The target is a DUF1311 domain-containing protein from Betaproteobacteria.

Target sequence: MKTVALAGWVMTLLIAPVGAQTGTAASRQAELEAEALKNCEANQTSLNLCSFHRYKKGDAELNRTYQAQLARMTSKVDAQRYREAQRAWLKYAEADCLFRNGPREDSGTIWPLLQNTCLAEHTEARLRILQQYLNCTQDGCPGQ

Starting binder sequence: GAEEVLESLDDLLADIEEAAEEAEDEEDKEILEEVYEELAEAVEENSPTATEEELEEMFIYWMQYLYFAERSMPGVRLSVFAGVR

Here is the predicted structure of the unmutated complex.
Amino acid sequence: MKTVALAGWVMTLLIAPVGAQTGTAASRQAELEAEALKNCEANQTSLNLCSFHRYKKGDAELNRTYQAQLARMTSKVDAQRYREAQRAWLKYAEADCLFRNGPREDSGTIWPLLQNTCLAEHTEARLRILQQYLNCTQDGCPGQ
Amino acid sequence: GAEEVLESLDDLLADIEEAAEEAEDEEDKEILEEVYEELAEAVEENSPTATEEELEEMFIYWMQYLYFAERSMPGVRLSVFAGVR
């Protein structure tokens, strides 16, 4: 009677979801953000949480938009140039935010606010550009 | 309470350790090991005396730093951010 139902599966089903371990930290972050979003300017912690939320939201939209455009491109050369442009943009954004805000090691508790805000602004601006590429329907669209 | 925040910090440590084990790029692996050591030291130094509020501020800071770090390492995925991407 060494059926999967007897030994391994019951234990795995009840305890094993990866979400149970990562869910504690992820759940805590979600609760903290939901509370902070009620009044982002309440204190430094709320400013940090709200700026992080803003950055993550834009980053997720950017990544979806980036992948959507890449998926419809048929020219290997154009796809490579698109990937290279995005990589160069990310390096630029990180360098600009390092210049503006300084390194994490030299910054106090305000660093997350400054860094997330800087990256969110760059991300939102880049998103608008990538949306223009994706929404282009005329002859001669980039990467089409 | 403080114990629950510590559990969340321990979740982050486990996630970093797993990511370091799985990293294919040696530079990324070295970065993750250094990040692990920094967070582990901070938790060890603060957990006996820190308030819940102080531990929560540490958690919030480290979540934000880890997200930035993960973004800078294209081959690395932390499980805590799986639902975000």

Every structure and every verdict on binding here comes from a computed model of the interface, not a measurement.

The first step is F68Q, in the binder's third helix, and predicted affinity increases. Phe68 packs against the target's Leu119. Gln68 keeps that contact, reaches Trp111 and Gln115, and hydrogen-bonds to Gln115. This patch mixes greasy side chains with amides, so it probably suits a residue that can both pack and form a hydrogen bond, which phenylalanine's ring cannot offer. The F68Q design becomes the template.

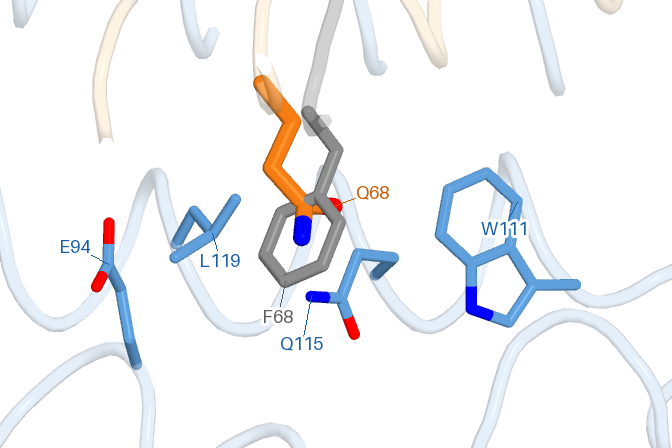
F68Q beside the target's Glu94, Trp111, Gln115 and Leu119, with the old side chain in gray, the new one in orange and target residues in blue. Here and below, any dashes link polar atoms that lie close in one sampled model; the text goes by what most predictions agree on, which may be fewer bonds.

With E4Q, in the first helix, predicted affinity holds steady. Glutamate and glutamine both only graze the target's Arg28, so the negative charge seems to contribute little here. The template stays as it is.

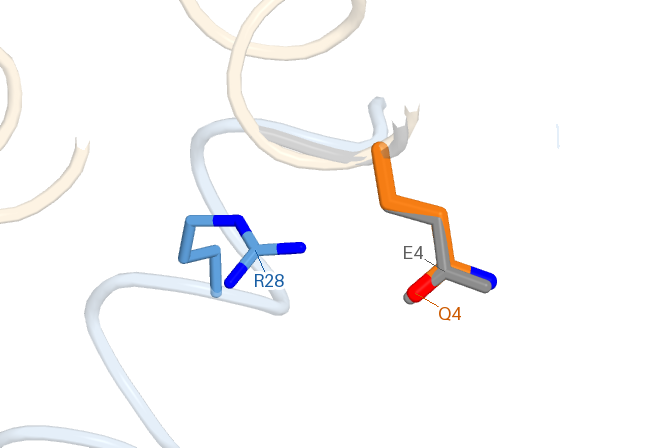
E4Q and the target's Arg28.

Combining E4L, V43A and Y67W makes the modelled interface deteriorate sharply. Neither Leu4 nor Ala43 holds a contact with the target. Trp67 does what Tyr67 did, packing against the target's Phe52, Tyr55, Lys56 and Asp59 and hydrogen-bonding to Asp59. Elsewhere, though, the binder's Ser8 loses its hydrogen bond to the target's Arg28, and Tyr65 and Val84 part from the target's Trp111 and Lys56. The larger ring may disturb the binder's seating, but any of the three substitutions could be responsible. All are dropped.

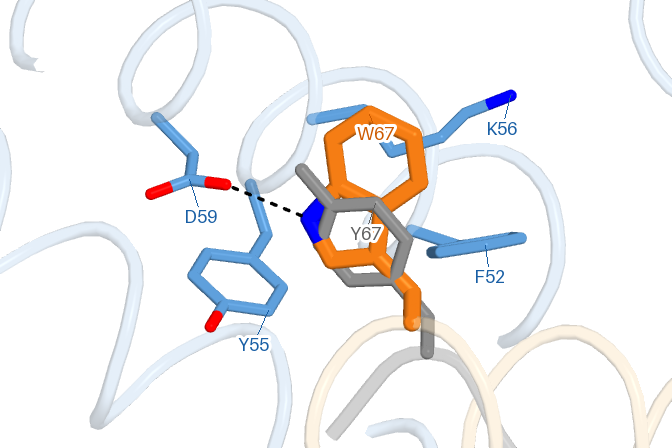
Y67W among the target's Phe52, Tyr55, Lys56 and Asp59.

Q68Y leaves predicted affinity about where it was. Tyr68 covers the same target residues as glutamine, adds Tyr55, and hydrogen-bonds to Asn116 instead of Gln115. Meanwhile the binder's Gln64 lets go of the target's Asn48. Two quite different side chains with polar tips thus fare alike, supporting the idea that this site rewards packing plus a hydrogen bond. The template keeps Gln68.

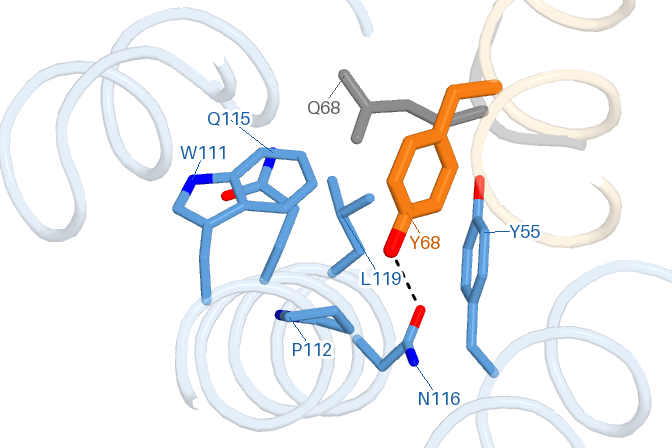
Q68Y with the target's Tyr55, Trp111, Pro112, Gln115, Asn116 and Leu119.

Next come E33Q, Y36N and F59Y, and predicted affinity decreases steeply. Binder positions 33 and 36, in the second helix, have no stable contact before or after. Phe59, in the third, lies against the target's Ala25, Arg28, Gln29 and Leu32, while Tyr59 retains only Ala25. The binder's Asp11 also loses its hydrogen bonds to the backbone of the target's Thr24 and Ala25. An extra hydroxyl may fit poorly in this snug spot, although the other substitutions could affect the binder's fold. None is kept.

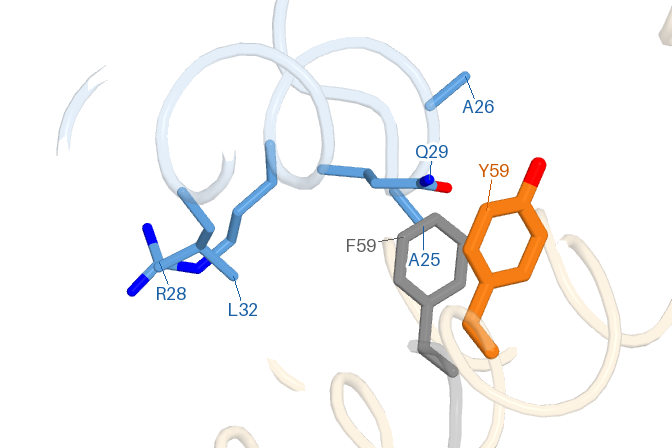
F59Y against the target's Ala25, Ala26, Arg28, Gln29 and Leu32.

The trio D10R, D11E and S72R produces no clear change in the modelled interface. Arg10 stays clear of the target. Asp11 hydrogen-bonds to the target's Thr24 side chain and to the backbone of Thr24 and Ala25, whereas Glu11 packs on both residues but bonds only to the Ala25 backbone. Arg72 rests against the target's Glu94, which serine hardly reached, without forming a salt bridge. Small gains and losses may cancel, and the template stands.

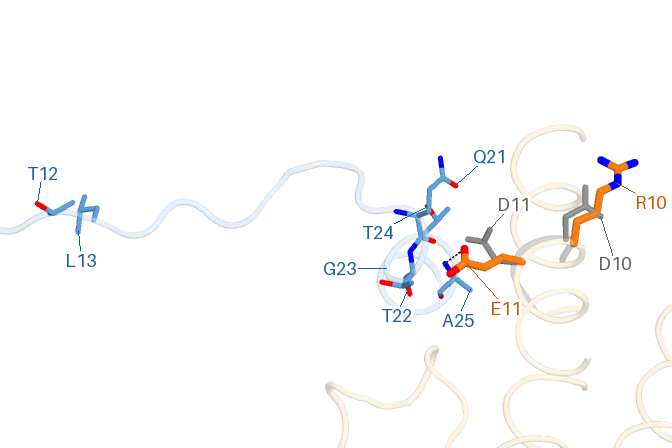
D11E and D10R, shown with the target's Thr12, Leu13, Gln21, Thr22, Gly23, Thr24 and Ala25.

Predicted affinity is essentially unchanged by L13R. Neither side chain at this first-helix position settles against the target, so the new charge has no partner there. Leu13 stays.

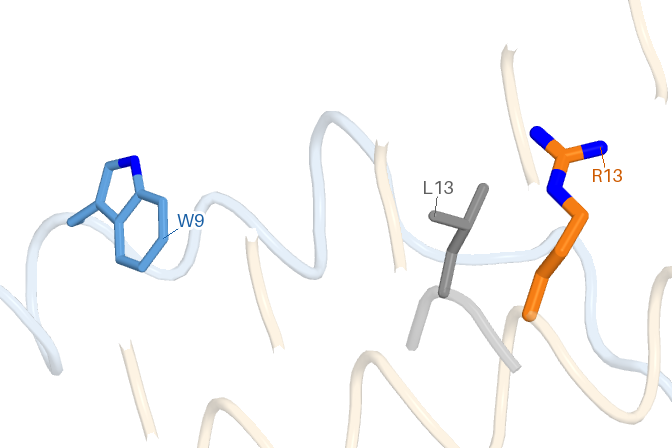
L13R and the target's Trp9.

When E44M, F59Y and Q68Y go in together, the modelled interface deteriorates badly. Position 44 makes no lasting contact, and Tyr68 repeats the contacts it made when it was harmless alone. Tyr59 packs on the target's Arg28 and Leu32 and hydrogen-bonds to the Ala25 backbone, but gives up Phe59's packing on Ala25 and Gln29. Once again the binder's Asp11 loses both backbone hydrogen bonds. That recurring pattern makes F59Y the leading suspect, though it is never tested alone. The set is discarded.

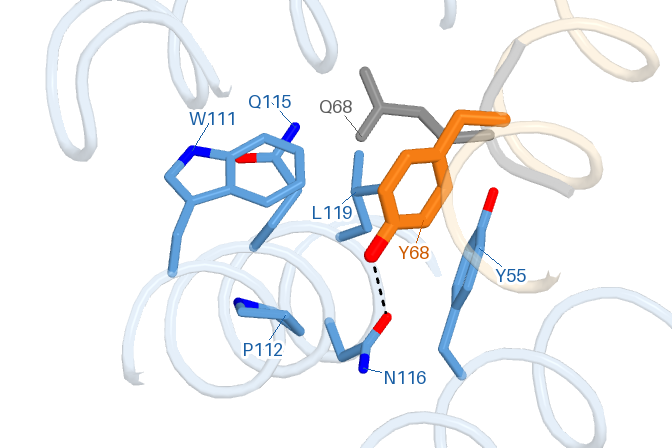
Q68Y amid the target's Tyr55, Trp111, Pro112, Gln115, Asn116 and Leu119.

E33M makes no real difference to predicted affinity. Like the glutamate it replaces, this second-helix methionine finds no steady partner on the target, and it is not carried forward.

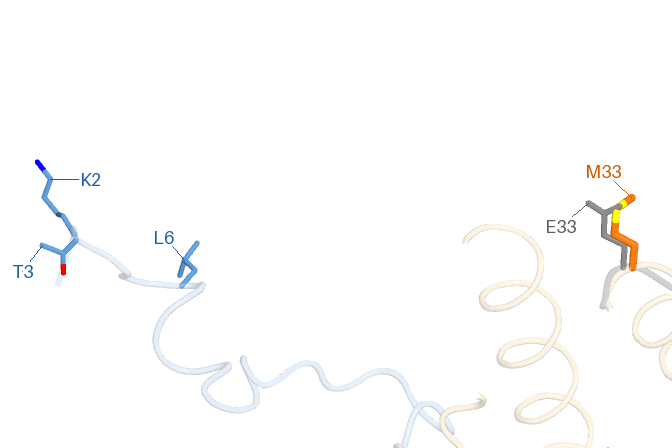
E33M with the target's Lys2, Thr3 and Leu6.

A large decrease in predicted affinity follows E44D, Y67A and F81M. Position 44 remains out of contact, and the binder's loop position 81 loses a faint touch on the target's Phe52. Ala67 reaches only Phe52, forfeiting tyrosine's packing on Tyr55, Lys56 and Asp59 and its hydrogen bond to Asp59. The binder shifts, and its Arg71 moves its packing from the target's Asp59 to Tyr55. Removing the ring is the likeliest cause, though it is not isolated. The template is retained.

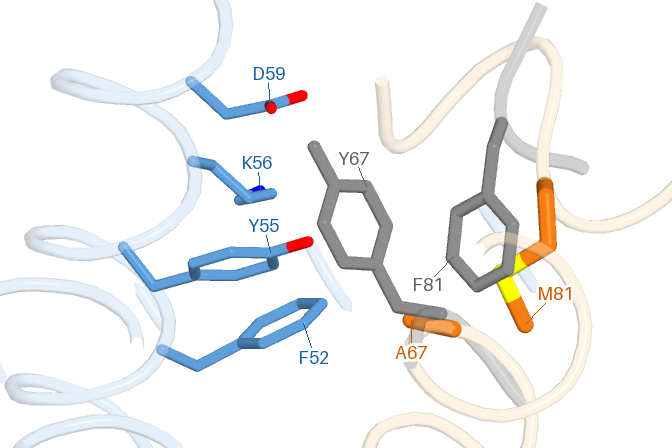
Y67A and F81M near the target's Phe52, Tyr55, Lys56 and Asp59.

After V5Y, A14I and E33Q, the modelled interface is no better and no worse. Positions 14 and 33 stay off the target. Tyr5 packs on the target's Arg28, which valine only brushed, and the binder's Glu4 gains a salt bridge to that arginine as Ser8 loses its hydrogen bond to it. Arg28 appears simply to trade partners, and the substitutions are set aside.

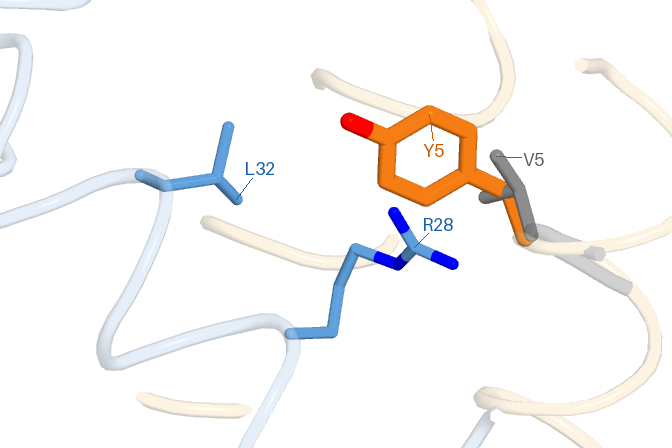
V5Y beside the target's Arg28 and Leu32.

The step with L12F, E44D and Y67L sends predicted affinity far down. The model cannot place this binder reliably, so its new contacts are unknown. In the template, Leu12 packs on the target's Ala25 and position 44 has no partner. Phenylalanine might crowd the Ala25 site, and leucine lacks both the ring and the hydroxyl of Tyr67. All three replacements of Tyr67 so far have come in much poorer designs, always alongside other changes. Nothing is adopted.

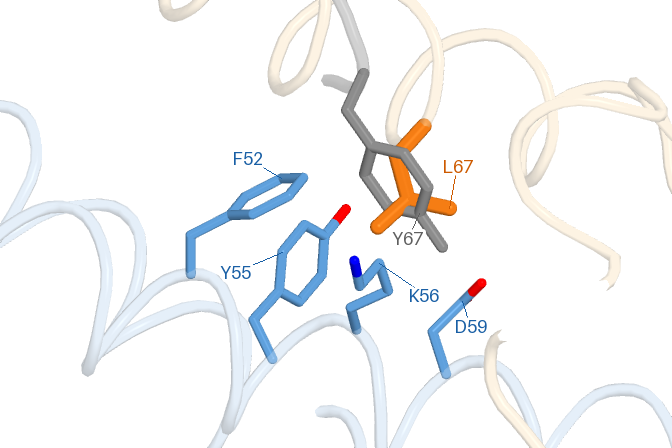
Y67L with the target's Phe52, Tyr55, Lys56 and Asp59.

For A40R, predicted affinity stays level. The binder's placement shifts, yet neither alanine nor arginine at this second-helix position holds onto the target, and the contacts do not explain the movement. Ala40 remains.

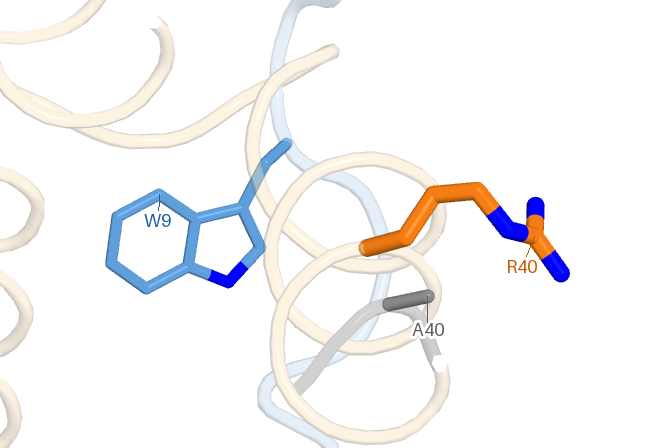
A40R and the target's Trp9.

E17Q, in the first helix, leaves the modelled interface much the same. The position has no consistent target contact with or without its charge, and the template does not change.

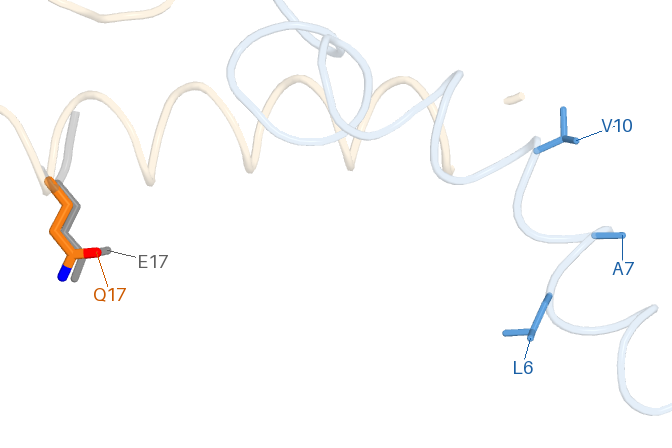
E17Q shown with the target's Leu6, Ala7 and Val10.

With E4S, D11E and Y61D, predicted affinity increases. Where Glu4 only grazed the target's Arg28, Ser4 hydrogen-bonds to it through both side chain and backbone. Glu11 keeps all of Asp11's hydrogen bonds to the target's Thr24 and Ala25 and adds packing on Gly23 and Ala25. Asp61, in the third helix, merely skims the target's Pro112, surrendering tyrosine's packing on Arg104, Trp111 and Pro112 and its hydrogen bond to Arg104.

A firmer hold by the first helix may outweigh that loss, or the aspartate may suit the positive charge of the target's Arg104. No single substitution can take the credit, and D11E brought no gain in its earlier combination. All three enter the template.

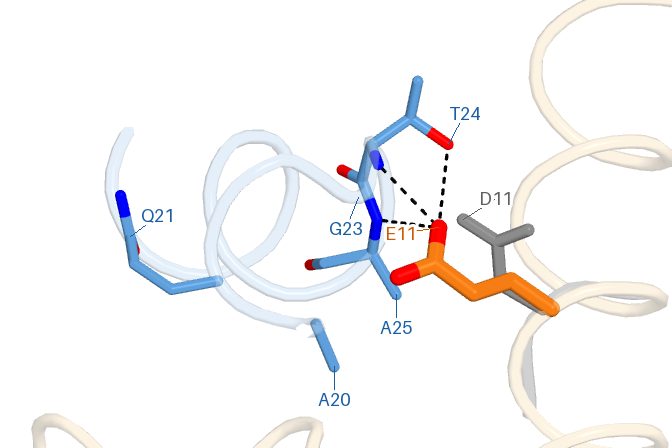
D11E next to the target's Ala20, Gln21, Gly23, Thr24 and Ala25.

The modelled interface deteriorates severely under S4W, E11L and I60W. No trustworthy binding arrangement emerges, so only the old contacts offer clues. The side chains of Trp4 and Leu11 cannot be expected to reproduce the hydrogen bonds of serine and glutamate, and Trp60 puts a much bulkier group where isoleucine fits against the target's Leu32 and Leu49. Any of these could do the damage, and none is kept.

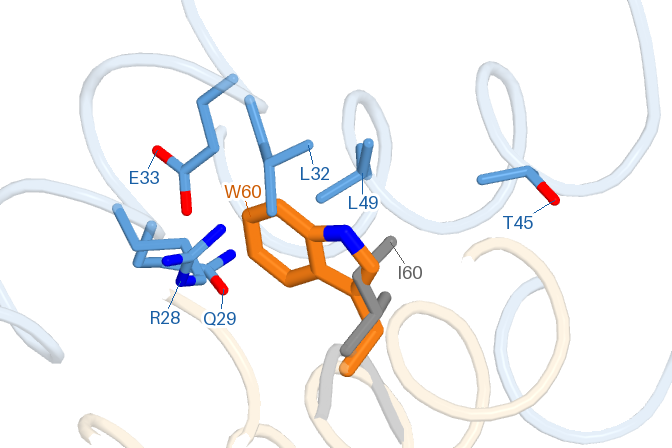
I60W laid onto the template's pose, with the target's Arg28, Gln29, Leu32, Glu33, Thr45 and Leu49.

E57Q, in the third helix, has no appreciable effect on predicted affinity. Gln57 hydrogen-bonds to the target's Thr45, which glutamate scarcely met. Such a bond may do little more than replace one to water. The template keeps Glu57.

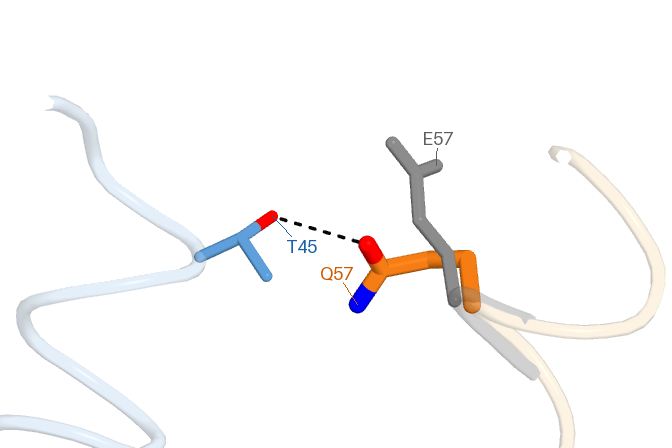
E57Q and the target's Thr45.

Predicted affinity also stays flat with S8D. Ser8 packs on the target's Ala25 and hydrogen-bonds to Arg28. Asp8 forms a salt bridge with Arg28, hydrogen-bonds to Thr24 and packs on all three. However, the binder's Leu12 comes away from the target's Ala25, which may offset the gains. Ser8 stays.

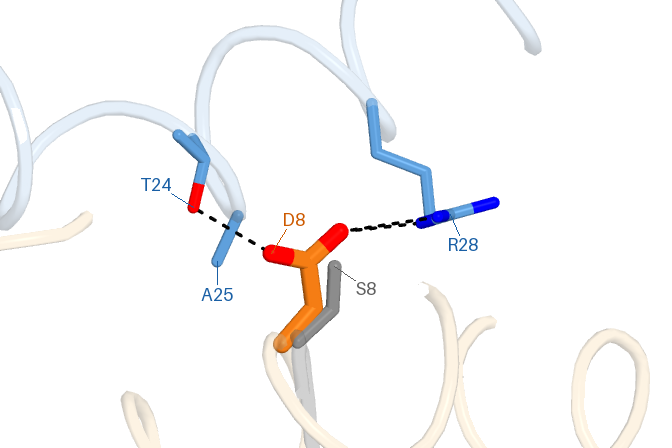
S8D beside the target's Thr24, Ala25 and Arg28.

Putting S8D together with A42E and Q64S neither improves nor harms the modelled interface noticeably. Asp8 repeats its contacts and adds a hydrogen bond to the target's Ala25 backbone, while Leu12 again loses its packing. Glu42, at a formerly idle position, forms a salt bridge with the target's Arg104, as does Asp61. Ser64 keeps glutamine's hydrogen bond to the target's Asn116 but no longer packs on Phe52. New charge pairs may be balancing lost packing, and the template is unchanged.

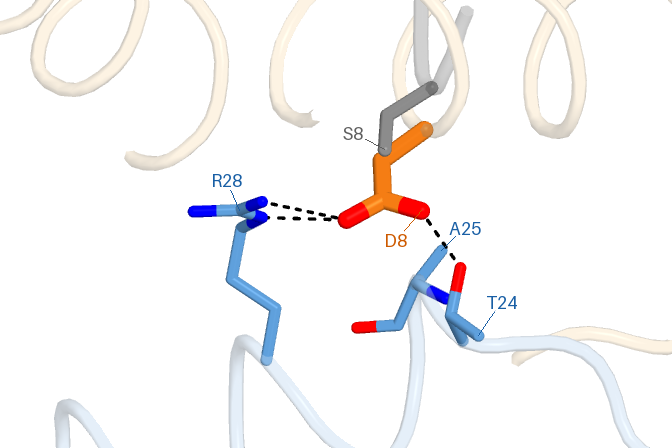
S8D with the target's Thr24, Ala25 and Arg28.

The best design overall carries E4S, D11E, Y61D and F68Q. Its predicted affinity is far higher than the starting binder's, and its interface is modelled with confidence.

Final binder sequence: GAESVLESLDELLADIEEAAEEAEDEEDKEILEEVYEELAEAVEENSPTATEEELEEMFIDWMQYLYQAERSMPGVRLSVFAGVR

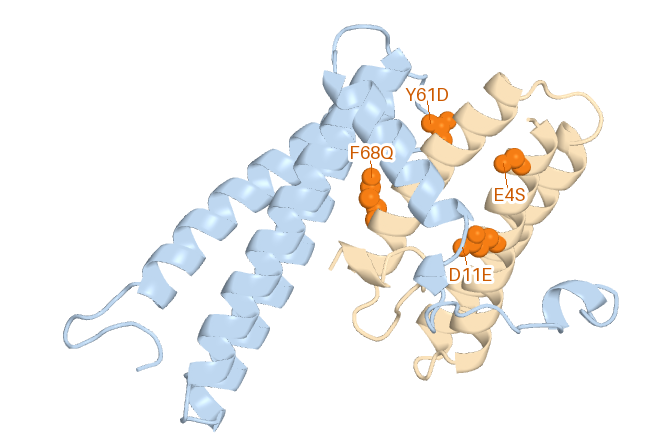
The whole final complex, with the target in pale blue, the binder in pale orange and the side chains that differ from the start as orange spheres.

Against this target, the predictions favor a binder whose third helix carries most of the packing. Phe59 lies on the target's Ala25, Arg28, Gln29 and Leu32, and the aliphatic Ile60 on Leu32 and Leu49. Tyr67 spans the target's Phe52, Tyr55 and Lys56 and hydrogen-bonds to Asp59. Position 68 does best with a side chain that both packs and hydrogen-bonds, with glutamine and tyrosine about equal. Position 64 bonds to the target's Asn116 as either glutamine or serine, and position 61 need not be aromatic.

In the first helix, the favored pattern is small polar residues at 4 and 8 facing the target's Arg28, an acidic residue at 11 bonding to Thr24 and Ala25, and Leu12 against Ala25. Complementary charges complete the modelled interface: the binder's Glu56 and Glu38 pair with the target's Arg28 and Arg104, and its Arg71 and Arg85 with the target's Asp59.

The predictions argue against tyrosine at 59, replacing Tyr67, and bulky rings at 12 or 60, with the caveat that each was seen only in combination. They show little to gain from changing positions that lack target contacts, such as 13, 17, 33 and 40, or from simply adding another hydrogen bond or salt bridge.